Designing a minibinder against a Magnetobacterium DUF1834 protein

A surface that mixes oily and charged side chains poses a chemical problem: how can a binder cover the first kind without leaving the second buried and unpaired? The target, a DUF1834-containing protein from Magnetobacterium, presents such a surface across its strands, loops and a helical segment.

Target sequence: MEDILSIERAIIAKLKTIAALKNVGSYSGQFDTVLTLTLPAVLVMYDSATIDNVAGRGVHGIVTVRFTVLVVGKTSYGRETISTDVRSSLDAVRNALNGLQINGKNKILTWEGEKLEMISKAGEFWYAQSYKFIDSLSEGLKQ

Starting 81-residue minibinder: DPSSSEFKFRLKMALAMLAFIMREVEDSEEVAELLKELEENIRTEEDLEKLEEFARKLAESDSDPEEMMKAIREFAEKIKS

The two are predicted to dock like this:
């Protein structure tokens, strides 16, 4: 199973290749990062890892690792209208990350959707894009 | 359950949203301390839901920075009790 930190670093490295994104980082709960955030910004959060065991064939599992990518910016149109700039940023992130191969062995990141989490009265928006990475776990004690 | 990955993620998200809302406040050190206090004191689904609703309402409000500080101080005090 791929190390979660190495997956996160690969996501951040890919996002940093997008010239329009001036502030890309991780978020693990350190409030100082958010309190000083320069917009527009993209923050990568580890979400979860879950295991589905495959019954009847020894100790095998499918591990699903999820990341949330927060796309944070400001729109001039107010909170009821999504601007072209906001849509372009969301699309750029999705296009970069959906299908991204991590460590090159048919281990790919898959987009699962997006949700508006918040928009302020000042037109500041917070979108969350969901991504999954599926890996296998084998305890290989007996074959 | 405060040990579940779902609870932990929701708590982290709600606190991040609050930090974002509060980023224009001059005393960012006090904000960080209050958010850490909230992180330590929120242990139930009921309190987590209250935090999520508080963040949403604060984001939608016309509060100035002083009003936001007063609101978060009062909220943190209620959670502690």
């Amino acid at each position: 199973m791929e190390d979660i930190l190495s997956i996160e670093r690969a996501i951040i490295a890919k996002l940093k290749t997008i010239a329009a994104l001036k502030n890309v980082g991780s978020y693990s709960g350190q409030f100082d990062t958010v309190l000083t955030l320069t917009l527009p910004a993209v923050l990568v959060m580890y979400d979860s890892a879950t295991i589905d065991n495959v019954a009847g064939r020894g100790v095998h599992g499918i591990v699903t690792v999820r990341f949330t990518v927060l796309v944070v910016g400001k729109t001039s149109y107010g909170r009821e209208t999504i601007s072209t700039d906001v849509r372009s940023s969301l699309d750029a992130v999705r296009n970069a990350l959906n299908g991204l191969q991590i460590n090159g062995k048919n281990k790919i990141l898959t987009w699962e959707g997006e949700k508006l989490e918040m928009i302020s009265k000042a037109g500041e928006f917070w979108y969350a894009q969901s991504y999954k990475f599926i890996d296998s776990l084998s305890e290989g004690l007996k074959q | 359950d405060p040990s579940s990955s779902e609870f932990k993620f929701r708590l982290k998200m709600a606190l991040a949203m609050l930090a974002f809302i509060m980023r224009e406040v001059e005393d960012s050190e006090e904000v960080a301390e209050l958010l850490k206090e909230l992180e330590e004191n929120i242990r139930t689904e009921e309190d987590l839901e209250k935090l999520e609703e508080f963040a949403r309402k604060l984001a939608e409000s016309d509060s100035d920075p002083e009003e936001m500080m007063k609101a978060i101080r009062e909220f943190a005090e209620k959670i502690k009790s």

Every structure and binding verdict here comes from computation, not experiment. Each mutant is made from the best design so far, called the template, and compared with it. Substitutions are always in the binder, and target residues are marked as such.

Q: Is the F9Y+F20Q+A32N mutant predicted to bind worse than the template?

A: Yes, it is predicted to bind worse. In helix 1, binder F20 nestles among target V34, L39, V72, M118, E124 and W126. Glutamine keeps only W126, plausibly because a polar amide suits this largely oily pocket poorly. Binder Y9 also loses target M45 and D47, so the blame cannot be assigned.

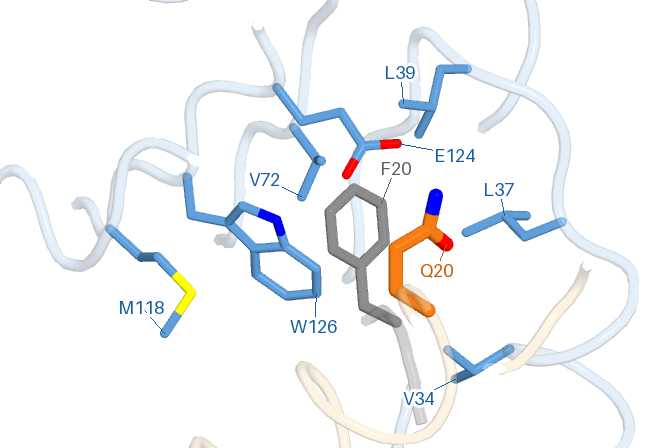
F20Q, old side chain gray and new orange, with target residues including V34, M118 and W126 in blue. In every panel, a dashed line is a polar contact in that particular model; some don't hold up in repeat predictions, and the text doesn't count them.

Q: Which way does predicted binding move with L15P+M22L+E39N?

A: Nowhere; the prediction stays about flat, and the template stands. Binder position 15 still touches target F31, and N39 in helix 2 engages that ring more closely. Proline usually strains a helix, but no net cost shows here.

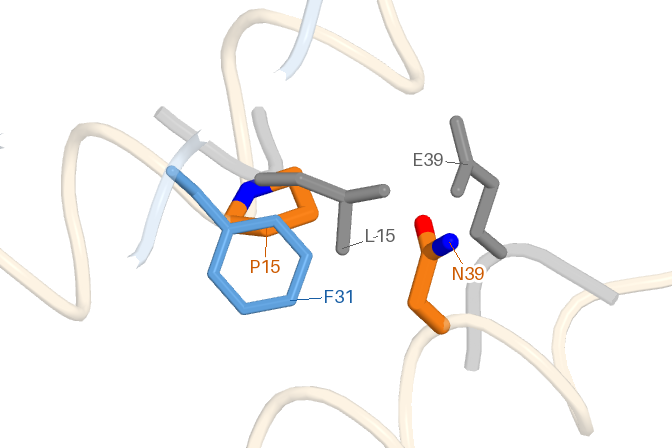
L15P and E39N beside target F31.

Q: Is the target expected to be held less tightly after S5E+E39A+D62Y?

A: No, about equally tightly in the model, so nothing is kept. The original side chains only graze target S48, F31 and K121, respectively, and probably have little to lose.

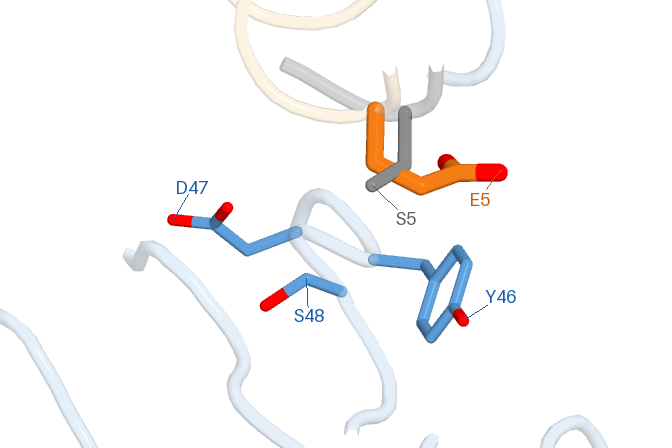
S5E beside target Y46, D47 and S48.

Q: Would you call A32K a predicted gain or loss for binding?

A: A predicted gain, and it becomes the template. Alanine in helix 2 scarcely reaches target F31, D32 and L35, whereas lysine lies against them and forms a salt bridge with D32. Added reach and complementary charge probably both help.

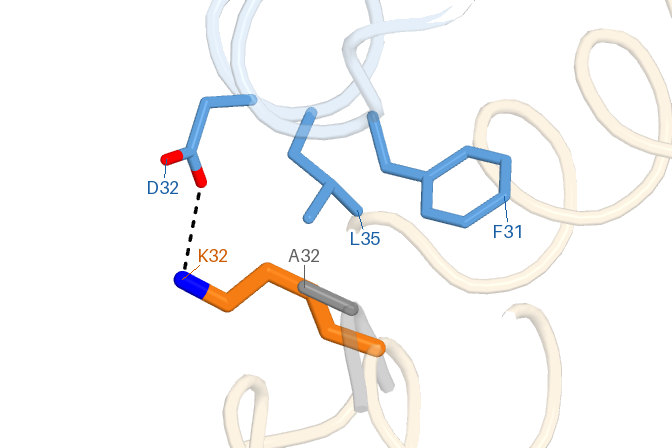
A32K with target F31, D32 and L35.

Q: Is F9Y+F20L+R56Q a gain, a loss or neutral for computed binding?

A: A computed loss. Binder L20 misses target L37 and L39, Y9 gives up target D47 and T68, and binder K12 slips from target Y27, S28 and M45. Position 56 has no steady contact either way, which points toward the helix 1 changes.

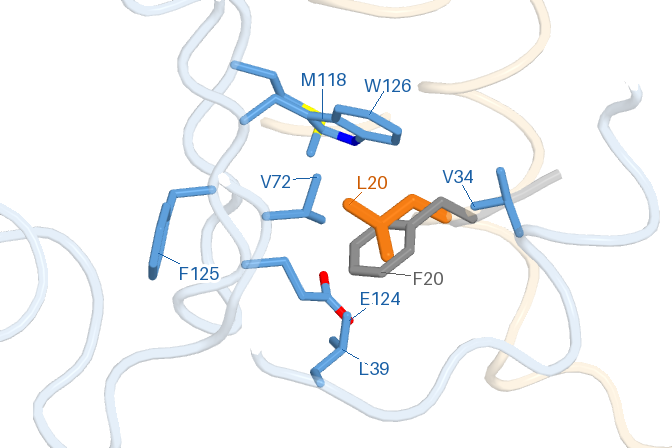
F20L among target V34, L39, V72, M118 and W126.

Q: Does M13F+F20T+E60M make a worse predicted binder than the template?

A: Yes, far worse by prediction, and the binder cannot be placed reliably. In the template, binder M13 rests on target L70 and W126, beside the pocket that F20 fills. Crowding one spot while underfilling the other might explain it.

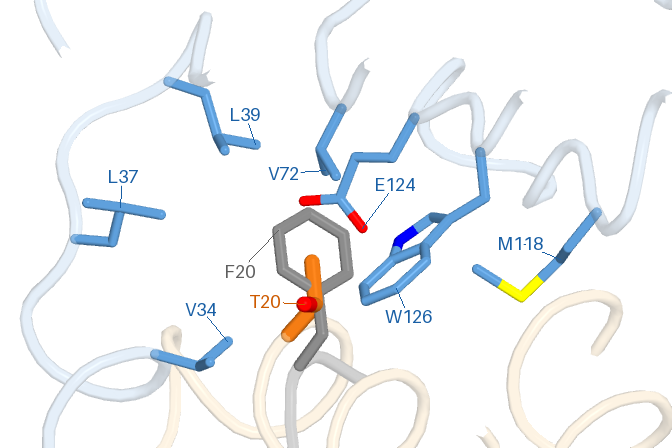
F20T with target V34, L39, V72, M118 and W126.

Q: In which direction does modelled binding move with F20L alone?

A: Steeply downward in the model. Leucine keeps target V34 and W126 and finds L43, but loses L37, L39, V72, M118 and E124. This isolates position 20: in this template, the broad aromatic ring apparently spans the pocket as leucine cannot.

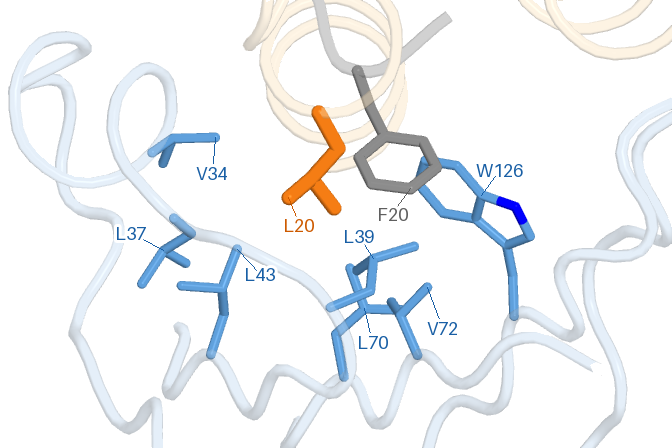
F20L among target V34, L39, L43, V72 and W126.

Q: Is a looser hold on the target predicted after A19G+F20V+R23A?

A: Yes, a far looser one is predicted. Binder V20 reaches only target W126, and G19 hardly meets the target helix. Removing the binder's loop residue R23 costs a salt bridge to target E124 and a hydrogen bond to the target L37 backbone. Each truncation may contribute.

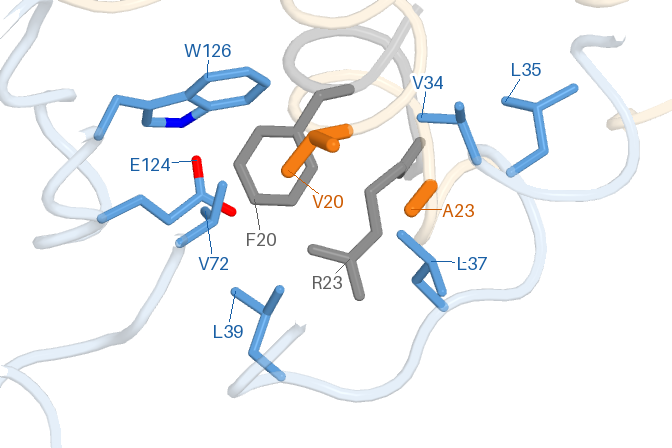
F20V and R23A with target L35, L37, E124 and W126.

Q: In your view, is F9L+A19M+F20L a predicted gain or loss?

A: A large predicted loss. Binder M19 adds target L35, but L9 loses target M45 and T68, and L20 retains only target V34, L37 and W126. The extra contact on the target helix seemingly cannot repay what is lost on the strands.

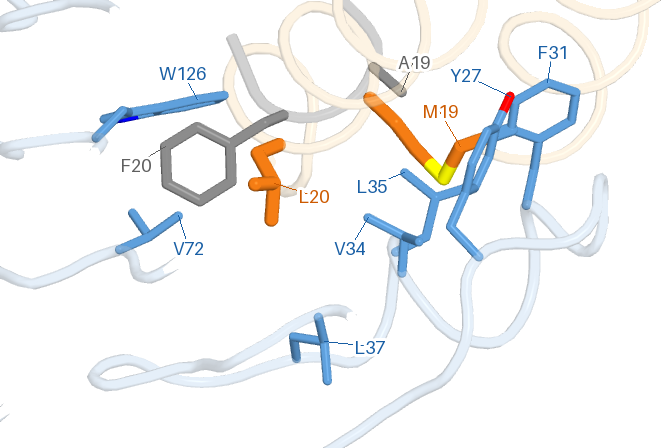
F20L and A19M with target F31, V34, L35 and W126.

Q: Which prediction fits F9N+L15M+F20I: gain, loss or neutral?

A: Loss is the prediction. Binder N9 hydrogen-bonds to target D47 but leaves M45 and T68, while binder I20 keeps only target V34, V72 and W126. Binder M15 stays on target F31. The new polar bonds apparently do not offset the lost nonpolar packing.

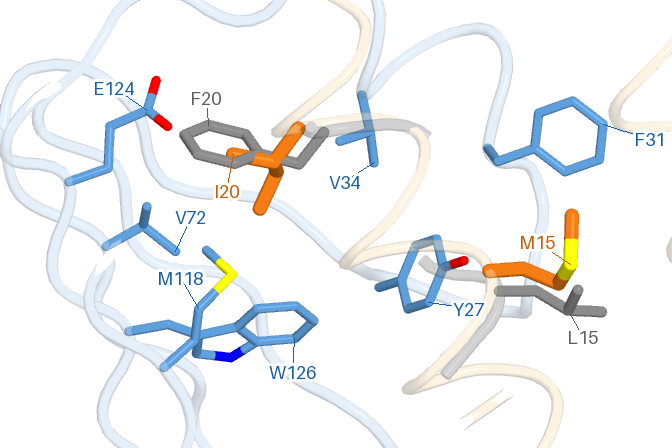
F20I and L15M with target F31, V34, V72 and W126.

Q: Is M17F+K32M+L35W expected to bind worse than the template?

A: Yes, it is expected to bind far worse. Binder F17 adds target E117 and M118, and binder W35 still meets target F31. However, M32 loses target L35 and the salt bridge to target D32. The missing charge or the bulky new rings could be responsible.

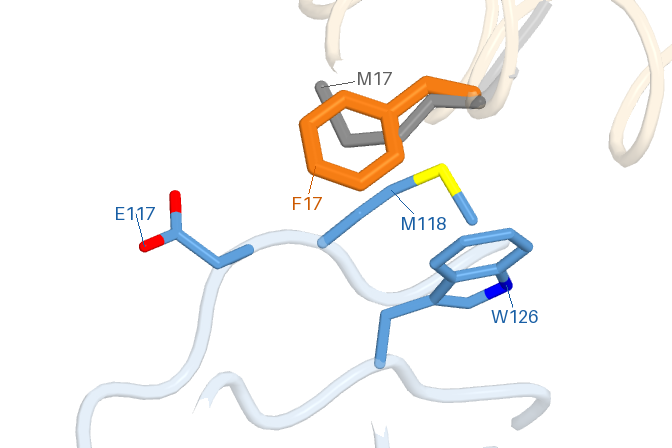
M17F beside target E117, M118 and W126.

Q: Where does predicted binding go with F9Y+A16G+F20L?

A: Upward in the prediction, and all three substitutions join A32K in the template. Binder A16 had pressed against target Y27 and W126, which glycine only brushes. Binder L20 now reaches target V34, L39, V72, M118 and E124, Y9 holds target M45, D47 and T68, and binder K12 gains a backbone hydrogen bond with target Y27. The salt bridges of binder R23 and K32 disappear.

F9Y+F20L fares poorly alongside R56Q, so A16G is the likely difference. Removing a methyl group may let helix 1 settle into a position that suits leucine, though A16G is never tested alone.

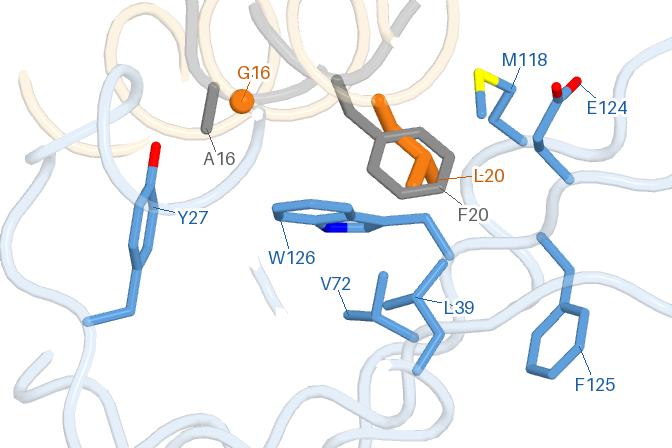
F20L and A16G with target Y27, V72, M118 and W126.

Q: Is the target modelled as less tightly bound after A19N+L35F+D62S?

A: Yes, far less tightly in the model, with no dependable placement. In the template, binder A19 tucks against target F31, V34 and L35, an oily spot that probably disfavors asparagine. The mutant also enlarges binder L35 beside target F31 and removes the charge paired with target K121.

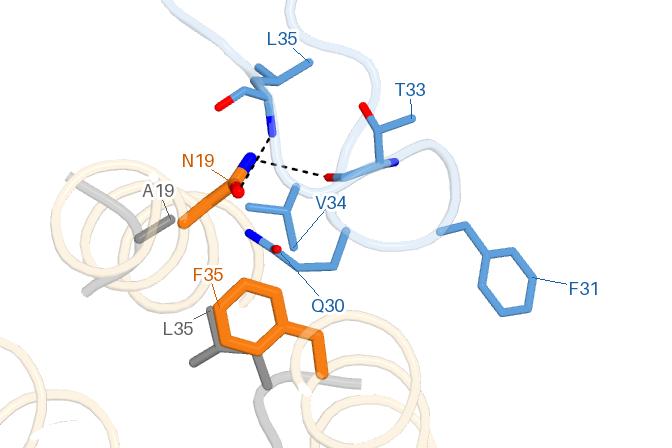
A19N and L35F with target F31, V34 and L35.

Q: Would you judge D62E a predicted gain or loss?

A: Seemingly neither; the prediction is a wash, and D62 stays. Either acid in this binder loop forms a salt bridge with target K121, so the extra length appears unimportant.

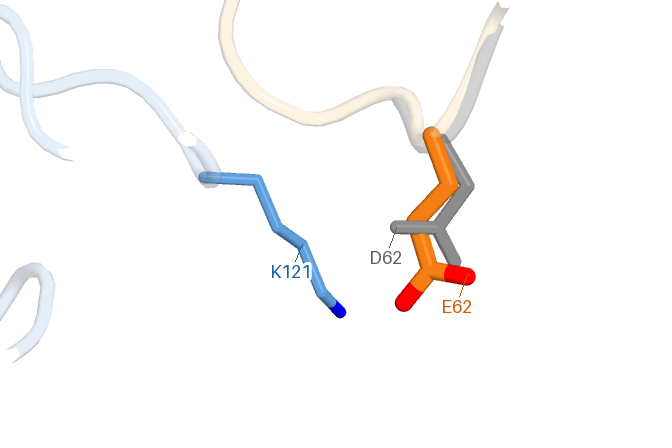
D62E beside target K121.

Q: How would you label E24Q for computed binding: gain, loss or neutral?

A: Neutral, as computed, and it is not kept. The binder's loop glutamate has no steady partner in this template, and glutamine merely skims target E124.

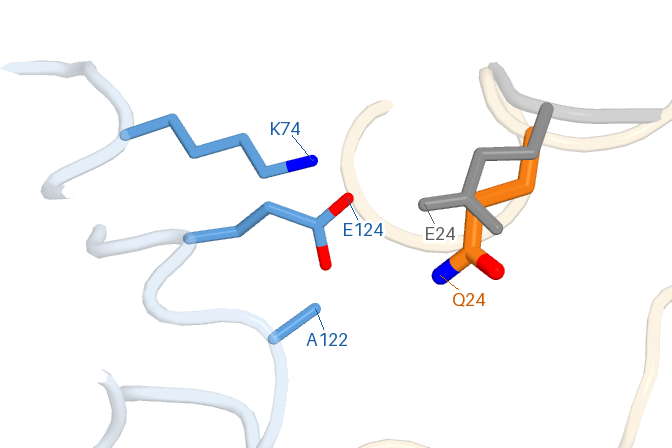
E24Q near target K74, A122 and E124.

Q: Does L20N+L35V+A59V leave the binder worse than the template in the prediction?

A: Yes, it is predicted to be far worse, and no trustworthy bound arrangement emerges. Asparagine would bring a polar group into the oily pocket. Valine might also crowd helix 3, where binder A59 sits against target M118 and S120 and shares a backbone hydrogen bond with target K121.

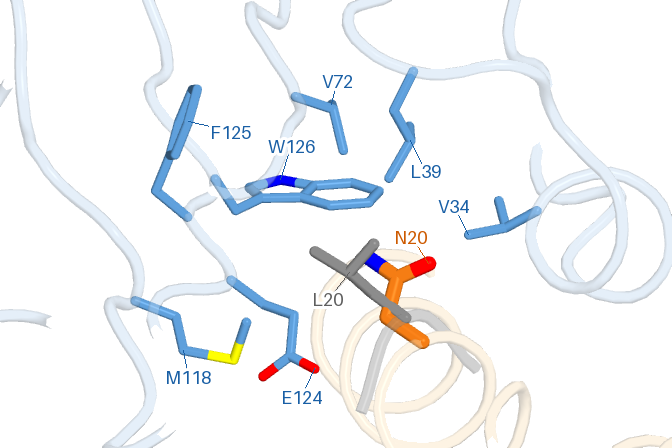
L20N overlaid on the template's pose, with target V34, V72, M118 and W126.

Q: Which direction does computed binding take with L15H+M22E+R23K?

A: Sharply downward, as computed, leaving the binder's position uncertain. In the template, binder R23 hydrogen-bonds to the backbone of target V34, L35 and L37, a network that lysine may not reproduce. Histidine also replaces the binder's oily L15 against target F31, so no single cause is established.

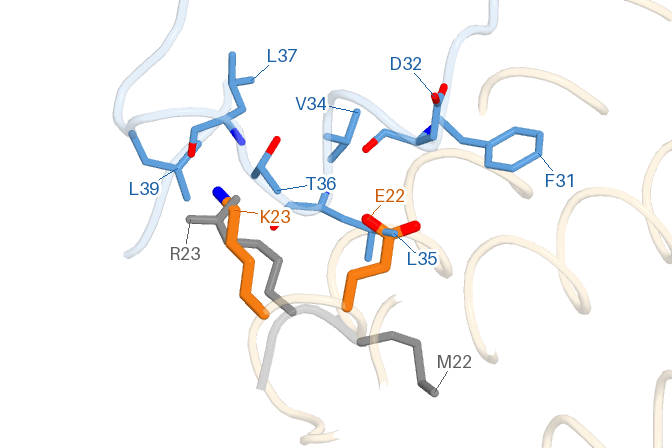
R23K and M22E overlaid on the template's pose, with target V34, L35 and L37.

Q: Is the target predicted to be bound less tightly after E39Q+M69L+K80M?

A: No, it is predicted to be bound more tightly, and all three are kept. Binder Q39 touches target F31 as glutamate did, while positions 69 and 80 in helix 4 make no steady target contact. Elsewhere, binder L20 gains target W126, and binder E60 forms a salt bridge with target R79. The substituted residues' own contacts do not explain the gain.

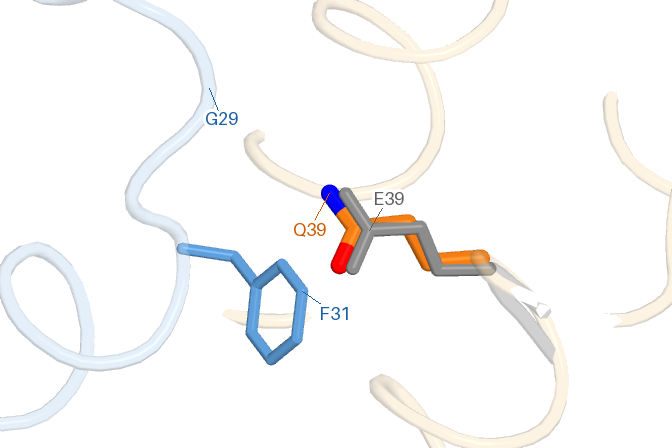
E39Q beside target G29 and F31.

The best design overall is this last mutant, carrying F9Y+A16G+F20L+A32K+E39Q+M69L+K80M. It is predicted to bind far better than the start, with a confidently modelled interface.

Final sequence: DPSSSEFKYRLKMALGMLALIMREVEDSEEVKELLKELQENIRTEEDLEKLEEFARKLAESDSDPEEMLKAIREFAEKIMS

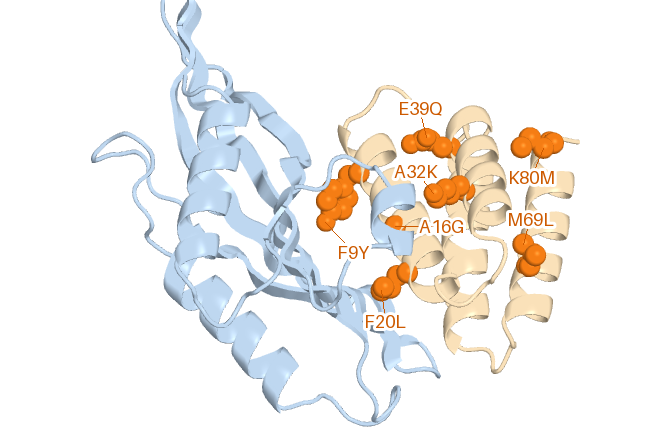
The final complex, target pale blue and binder pale orange, with side chains that differ from the start as orange spheres.

The predictions favor a largely nonpolar face on binder helix 1. Position 20 needs a sizeable hydrophobic side chain for the pocket around target V34, M118 and W126: phenylalanine alongside A16, or leucine alongside G16 and Y9. An aromatic ring at binder position 9 covers target M45, D47 and T68, methionines at 13 and 17 meet target W126, and a small alanine at 19 fits against the target helix.

Around this core, the predictions favor binder lysine at 32 reaching target D32 and L35, arginine at 23 bonding to the target backbone, leucine at 35 against target F31, and alanine at 59 beside target M118 and S120. They argue against small or polar residues at 20, a polar residue at 19 and replacing R23, although these warnings come from combined substitutions. They also caution against judging a side chain without its neighbors, since the same leucine at 20 brings a large predicted loss alone yet belongs to the best design.